# Designing a nanobody against a bacterial dihydrolipoamide acyltransferase

A surface that mixes acidic and hydrophobic side chains poses a chemical problem: carboxylates need polar partners to replace the water they lose on binding, while the nonpolar groups beside them favor burial. The site considered here is such a surface, on the dihydrolipoamide acyltransferase component of a bacterial branched-chain alpha-keto acid dehydrogenase complex. All structures, and all judgments of whether a substitution helps, harms or maintains binding, come from computation rather than experiment.

Target sequence: MAEISFPLPDLGEGLIDATVLEWIVAVGDQVERNQPLVEVETTKSSLELPSPQAGKVLRIHGEPGDTINVGEELIVFEVADDTAGIVGTVPQEAAPKRRVRLSANLDED

Starting nanobody: QVQLQESGGGLEQPGGSLRLSCATSGVISDFLIVGWYRQAPGKQRELVATFTRLGSTYYADFVEGRFTISRDNAKNTVYLQMNGLRPEDTAVYYCHARERRGRYGDFDDYWGQGTQVTVSS

Here is the predicted structure of the unmutated complex.
């Protein structure tokens, strides 16, 4: 089994954070790719964030009313190795970008 | 306590259509999400379609545009229109609703008893 962490994604238009309005999923749920996870509000609009992949929810961050910055951990999934083994993703492997994580893009490693 | 009752299942031929209904005792527009799951013999229950509070819909890939989820808030009823039925769609179909109970991560999940859909030649 593996854990995969996903941050609040880049929302575009210079947005740097979002406020959680309501979670749609809970710890222990099995979710699918593109399934809605959470409703958030930005200075521009309200939107639902879709799941970037299938997995079982292990942790979620942010209660309704909390503000989370882009790049902060939003949700953590548990995935089976065969589910996480989609060719073309690099979930287990340190990409070259991780060696430059301290230059312009801060990754948690 | 919210109660969900499915109806509309039955026997159909490949290529046929059925409309499933789910009557709820709660206010349907207050649920965070409502939707349909199915479970075929020997398989795990799988998500078919959902309808969120904000009006977004989600469909599993296997639906391939053949099913449509909808709701009637005045009747507190969720529907699943199923067209182009295939033998692989044979399963018990369950209605699901999720309601926030109060605090962060504290939800109530409600399930119906299921309605059988059988597709055979």
């Amino acid at each position: 089994m593996a854990e995969i962490s996903f941050p609040l994604p880049d929302l575009g238009e210079g947005l740097i954070d979002a406020t959680v309005l309501e979670w749609i999923v809970a710890v222990g749920d099995q979710v699918e790719r593109n399934q809605p996870l959470v409703e958030v509000e930005t200075t521009k609009s309200s939107l639902e964030l879709p799941s970037p992949q299938a997995g079982k929810v292990l942790r979620i961050h942010g209660e309704p009313g909390d503000t989370i910055n882009v790049g902060e951990e939003l949700i953590v999934f548990e995935v089976a190795d065969d589910t996480a083994g989609i060719v073309g993703t690099v979930p287990q492997e340190a990409a070259p970008k991780r060696r430059v994580r301290l230059s312009a893009n801060l990754d948690e490693d | 306590q919210v109660q969900l009752q499915e109806s509309g299942g039955g026997l159909e031929q490949p290529g046929g259509s059925l409309r499933l209904s789910c009557a709820t005792s709660g206010v349907i527009s207050d649920f965070l999400i409502v939707g349909w799951y199915r479970q075929a013999p020997g398989k795990q229950r799988e998500l078919v379609a959902t309808f969120t509070r904000l009006g977004s819909t989600y469909y599993a890939d296997f639906v391939e545009g053949r099913f449509t989820i909808s709701r009637d808030n005045a009747k507190n009823t969720v529907y699943l229109q199923m067209n182009g039925l295939r033998p692989e769609d044979t399963a018990v179909y369950y209605c699901h609703a999720r309601e926030r109970r109060g605090r962060y991560g504290d939800f109530d999940d409600y399930w119906g008893q299921g309605t059988q859909v059988t597709v055979s030649s």

Residues are numbered sequentially along each chain, not by an antibody scheme. The binder meets the target mainly through its three variable loops, CDR1 to CDR3. Each trial modifies the running best and is compared with it.

## 1. R53K+R98L

R53K+R98L is predicted to diminish binding greatly, and no reliable pose emerges. In the starting design, Arg53 in CDR2 forms a salt bridge with target Glu39, while Arg98 in CDR3 pairs with target Asp29 and hydrogen-bonds to the backbone of target Ile24. Lysine keeps its charge but leucine can make neither polar contact, so position 98 is the likelier cause, though it is not isolated here.

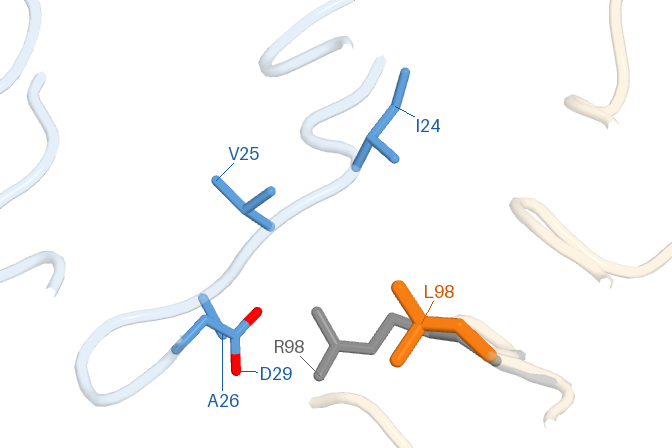
R98L overlaid on the earlier pose near target Ile24 and Asp29, with the old side chain gray, the new one orange and target residues blue. Dashes in these pictures mark polar contacts in a single prediction; only those that persist from model to model count as bonds in the text.

## 2. L54R+S56T

L54R+S56T is predicted to boost binding and becomes the running best. Leu54 in CDR2 lies against target Glu39 and Glu48; arginine keeps that packing and adds a salt bridge to Glu39 and a hydrogen bond to the target's Ser46 backbone. Thr56 retains serine's hydrogen bond to Glu48. A cation plausibly suits this acidic patch better than leucine, although either substitution may contribute.

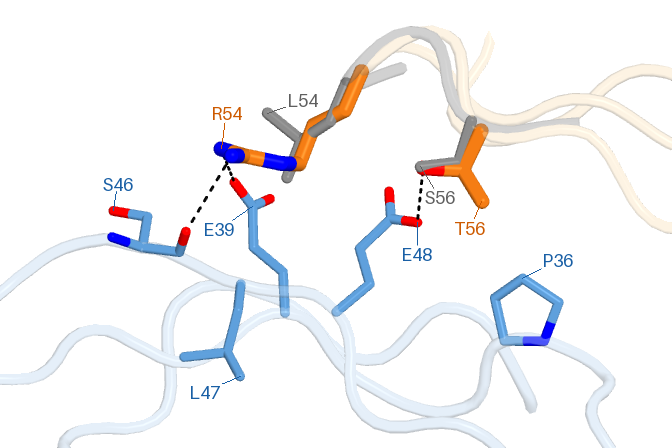
L54R+S56T beside target Glu39, Ser46 and Glu48.

## 3. R53N

R53N is predicted to destabilize the complex and is discarded. In the running best, Arg53 bridges target Glu22 and Glu39, whereas the shorter, neutral asparagine makes no lasting contact. Binder Arg100 also loses its packing against Glu22. Reach and positive charge both seem useful here.

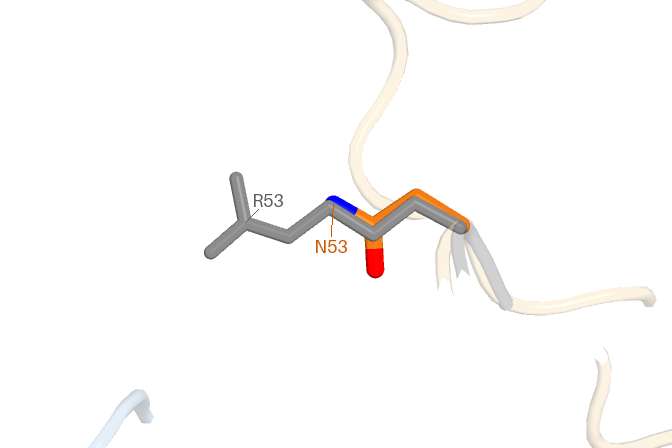
R53N with the old binder overlaid on the new pose and no target residue near enough to draw.

## 4. T56R+R100L

Predicted binding is essentially unchanged by T56R+R100L, which is not retained. Arg56 replaces a hydrogen bond to target Glu48 with a salt bridge, while Leu100 in CDR3 gives up arginine's salt bridge to target Glu22 and only grazes that residue. The pose shifts, adding some hydrophobic contacts but drawing binder Tyr58 away from target Asn34 and Gln35. Gains and losses may cancel.

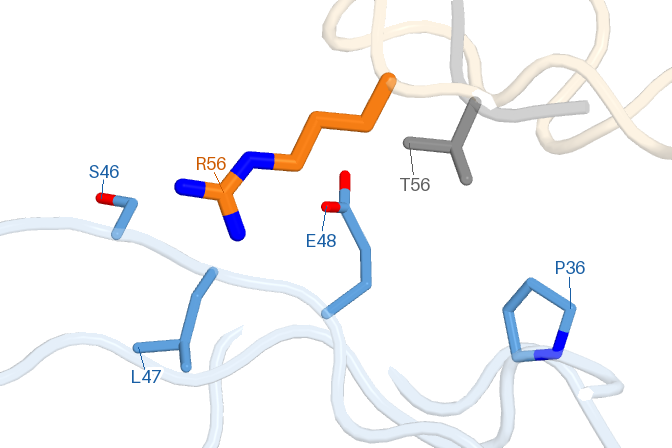
T56R near target Ser46, Leu47 and Glu48.

## 5. L32H+T52I

With L32H+T52I, predicted binding is sharply diminished and the binder cannot be placed with confidence, so the pair is dropped. Leu32 in CDR1 normally rests on target Glu22, and Thr52 in CDR2 lies against target Pro36 and hydrogen-bonds to Glu48. Isoleucine lacks the hydroxyl for that bond, and histidine makes position 32 more polar; either could be responsible.

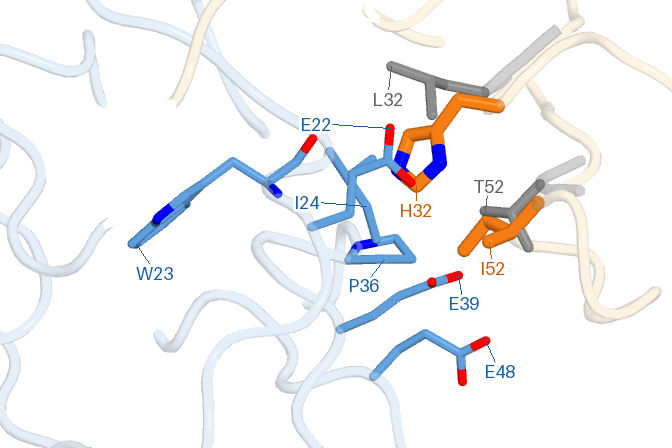
L32H+T52I near target Glu22, Ile24, Pro36 and Glu48.

## 6. Y58L+R100V

Y58L+R100V leaves predicted stability about the same, and the running best stands. Tyr58 in CDR2 covers target Glu32 and Asn34 to Pro36; in a shifted pose, leucine touches only Gln35 and the target's Val100. The binder's own Val100 packs against target Glu22 without a salt bridge. Closer contact between binder Phe107 and target Trp23 to Val25 may compensate.

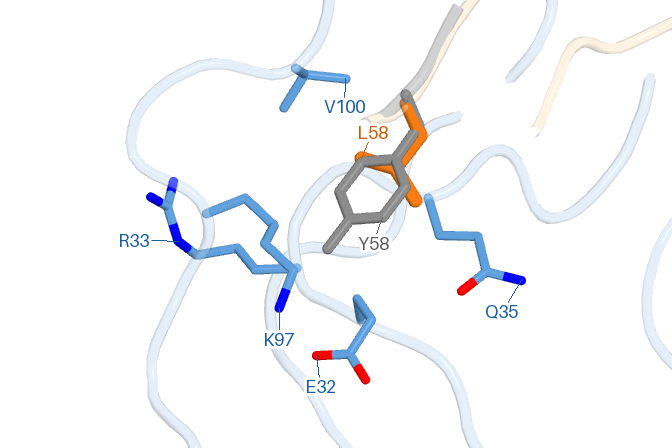
Y58L with the old binder overlaid on the new pose, near target Glu32, Gln35 and Val100.

## 7. Y58N+R98L

Y58N+R98L is predicted to destabilize the complex severely, yields no dependable pose and is rejected. It removes both the ring lying over the target's Glu32 to Pro36 loop and the arginine that holds target Asp29 and Ile24. R98L is shared with trial 1, which deepens suspicion of it and leaves the effect of Asn58 unknown.

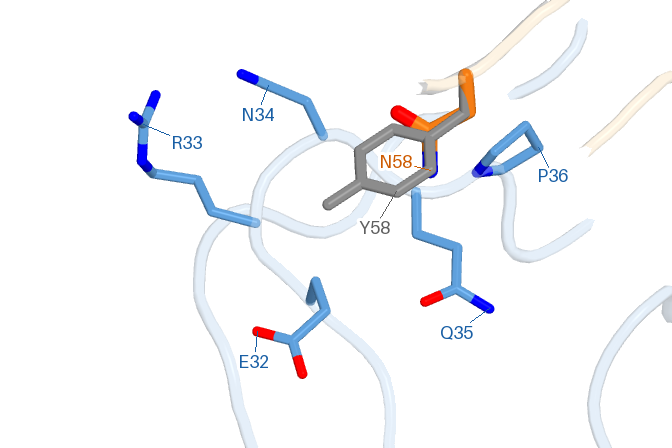
Y58N overlaid on the earlier pose, beside target Glu32 to Pro36.

## 8. R98Y

R98Y alone is predicted to diminish binding greatly and is set aside. No credible pose remains. Tyrosine is large and can donate a hydrogen bond, but it has no charge to offer target Asp29. Arginine's ability to engage that carboxylate and the Ile24 backbone together probably anchors CDR3.

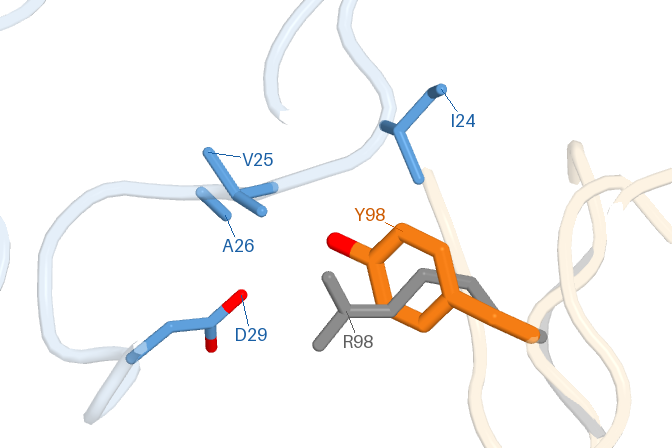
R98Y overlaid on the earlier pose, near target Ile24 and Asp29.

## 9. Y58L

On its own, Y58L is predicted to preserve binding, and it is not adopted. Leucine keeps tyrosine's contacts with target Asn34 and Gln35 but loses Glu32 and Pro36. As the pose shifts, binder Tyr104 gains target Gly62 and Phe107 gains Ile24 and Val25. An aromatic ring appears dispensable at position 58.

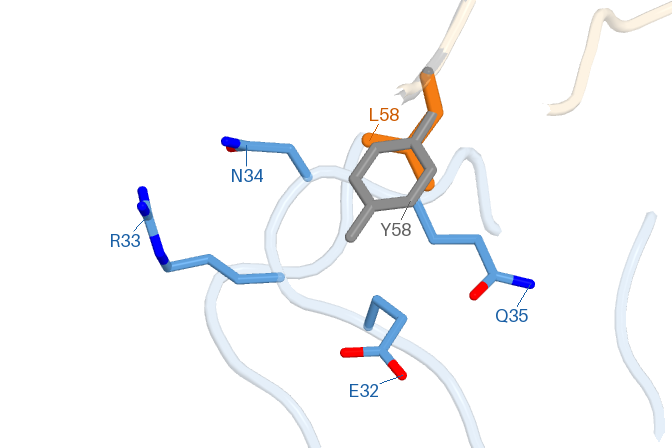
Y58L with the old binder overlaid on the new pose, near target Glu32 to Gln35.

## 10. I33V

I33V is predicted to stabilize the complex and is carried forward. This CDR1 residue packs against target Ile24 both before and after. Elsewhere, binder Phe107 gains contact with target Ile24 and Val25, while Arg54 loses its salt bridge to Glu39. The smaller side chain may let CDR3 settle closer, but the contacts do not clearly explain the improvement.

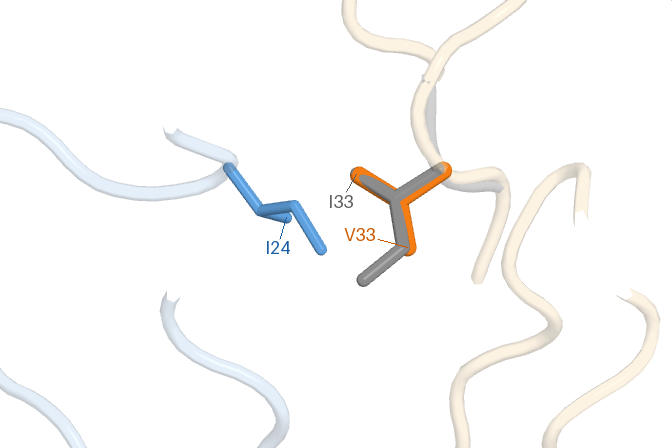
I33V with the old binder overlaid on the new pose, beside target Ile24.

## 11. Y104F+G105L

A predicted boost in binding follows Y104F+G105L, making it the running best. In CDR3, Tyr104 touches only target Glu63 and Pro64, and Gly105 has no stable contact. Phe104 extends onto target Trp23, Ile60 and Gly62, and Leu105 also covers Trp23 and Ile60, although binder Phe107 leaves Ile24. Burying this hydrophobic patch is a likely benefit, but the credit cannot be divided.

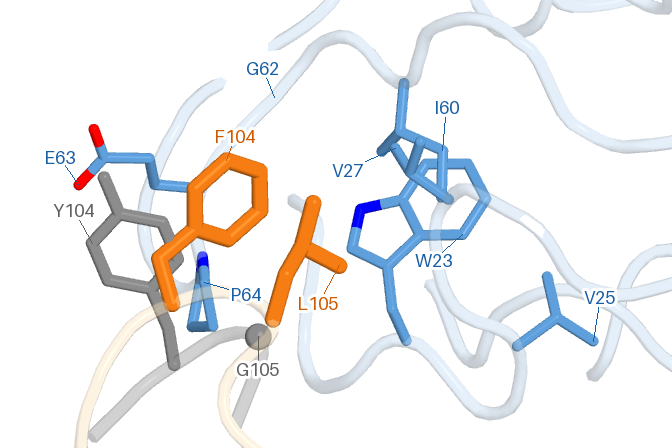
Y104F+G105L near target Trp23, Ile60, Glu63 and Pro64.

## 12. R98I+F104M

R98I+F104M is predicted to destabilize the complex drastically, leaving its geometry unresolved, and is abandoned. Isoleucine cannot reproduce arginine's bonds to target Asp29 and Ile24, and methionine replaces the ring lying on the Trp23 patch. Given trial 8, losing Arg98 could suffice, so little is learned about Met104.

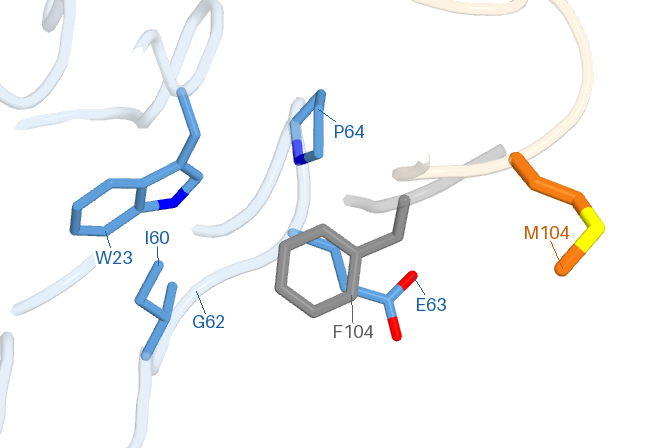
F104M overlaid on the earlier pose, near target Trp23, Ile60 and Pro64.

## 13. D30N

D30N makes no appreciable difference to predicted binding and is not kept. Neither aspartate nor asparagine at this CDR1 position steadily touches the target. Removing a negative charge seems to offer little away from the interface, even against an acidic partner.

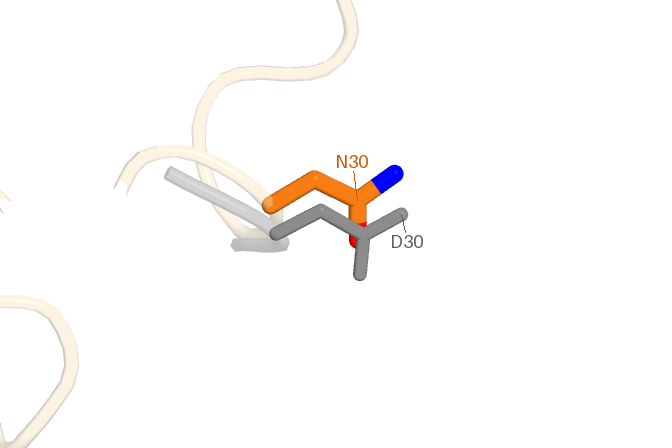
D30N, with no target residue near enough to draw.

## 14. L105K

L105K is predicted to diminish binding, so leucine stays. Leu105 covers target Trp23 and Ile60, whereas lysine keeps only Ile60 and forms no salt bridge. This part of the site apparently favors nonpolar packing over added positive charge.

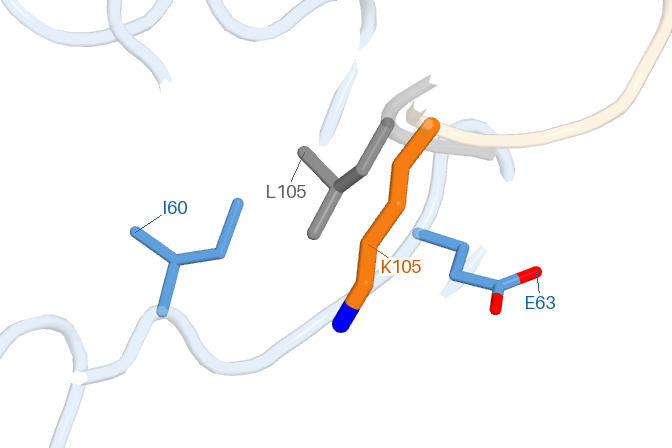
L105K with the old binder overlaid on the new pose, near target Ile60 and Glu63.

## 15. R98H

A large predicted destabilization accompanies R98H, which gives no trustworthy pose and is discarded. Histidine is shorter than arginine and mostly uncharged at neutral pH, so it probably cannot span target Asp29 and the Ile24 backbone. As with tyrosine, hydrogen-bonding capacity alone seems insufficient.

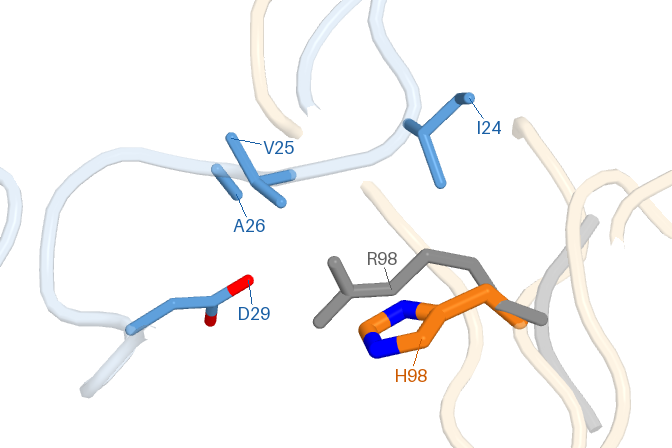
R98H overlaid on the earlier pose, near target Ile24 and Asp29.

## 16. F104R

F104R is predicted to leave binding about level, and the running best is unchanged. Arginine gives up the ring's broad packing, from target Trp23 to Pro64, and merely brushes Glu63. Binder Leu105 gains contact with Glu63, and Arg54 hydrogen-bonds to target Ser46. These modest gains do not obviously explain the tolerance, but Phe104 appears replaceable with Leu105 present.

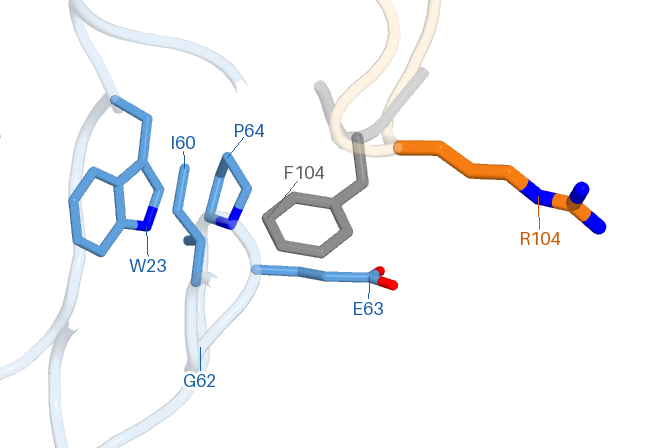
F104R near target Trp23, Ile60, Glu63 and Pro64.

## 17. R54Y+R98H

R54Y+R98H is predicted to diminish binding steeply and is rejected, with no convincing pose. Tyrosine removes a positive charge beside target Glu39 and Glu48, and histidine again replaces the partner of target Asp29. Because R98H has this effect by itself, Tyr54 cannot be judged.

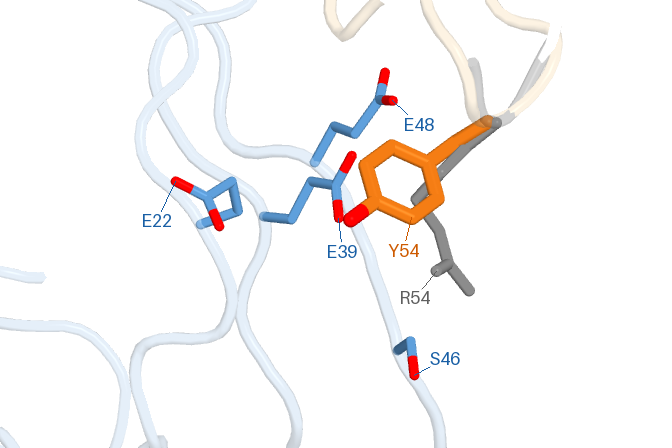
R54Y overlaid on the earlier pose, near target Glu39, Ser46 and Glu48.

## 18. R100I

R100I is predicted to stabilize the complex and becomes the running best. Isoleucine forfeits arginine's salt bridge to target Glu22 but still packs against it, and binder Leu32 gains contact with target Ile24. The ion pair may be worth little once the cost of desolvation is paid. Leucine and valine here gave no net gain, but each came with another substitution in an earlier background.

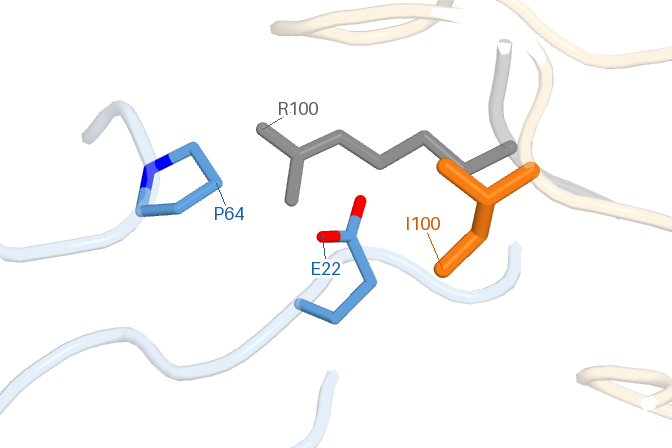
R100I near target Glu22 and Pro64.

## 19. R54H

Binding is predicted to diminish with R54H, which is not carried forward. In the running best, Arg54 again forms a salt bridge with target Glu39 and packs against Glu48. Histidine keeps contact with Glu39 through a hydrogen bond but loses both the ion pair and Glu48. Consistent with trial 2, a long cation seems to suit this position.

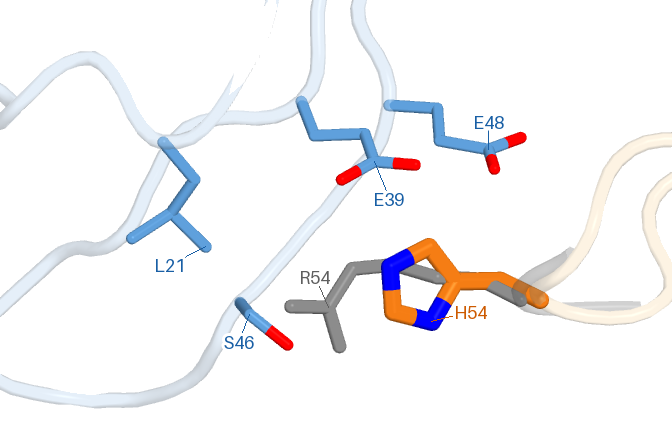
R54H near target Glu39, Ser46 and Glu48.

## What the target favors

The overall best design, from trial 18, carries I33V+L54R+S56T+R100I+Y104F+G105L. It is predicted to bind far better than the starting nanobody, with a confidently modelled interface.

Final nanobody: QVQLQESGGGLEQPGGSLRLSCATSGVISDFLVVGWYRQAPGKQRELVATFTRRGTTYYADFVEGRFTISRDNAKNTVYLQMNGLRPEDTAVYYCHAREIRGRFLDFDDYWGQGTQVTVSS

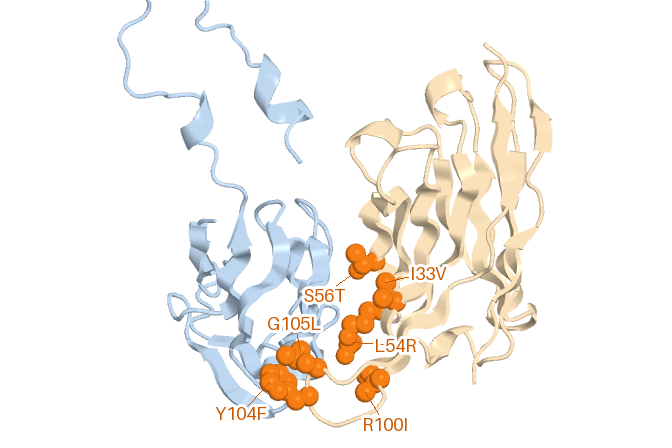
The final complex, with the target pale blue, the binder pale orange and side chains that differ from the start shown as orange spheres.

The predictions favor positive charge at specific points. Foremost is binder Arg98, which engages target Asp29 and the Ile24 backbone; every variant lacking it loses a reliable pose. In CDR2, Arg53 and Arg54 pair with target Glu39, while the hydroxyls of Thr52 and Thr56 bond to Glu48.

Elsewhere they favor nonpolar side chains: binder Leu32 and the compact Val33 on target Ile24, Ile100 against Glu22, and Phe104, Leu105 and Phe107 around Trp23. Positions 58 and 104 tolerate some change, and neutralizing Asp30 brings no predicted benefit.

The predictions argue against replacing Arg98, exchanging Arg53 or Arg54 for short, neutral residues, placing lysine at 105, or combining L32H+T52I. Acidic as this target is, an additional cation does not reliably improve predicted binding.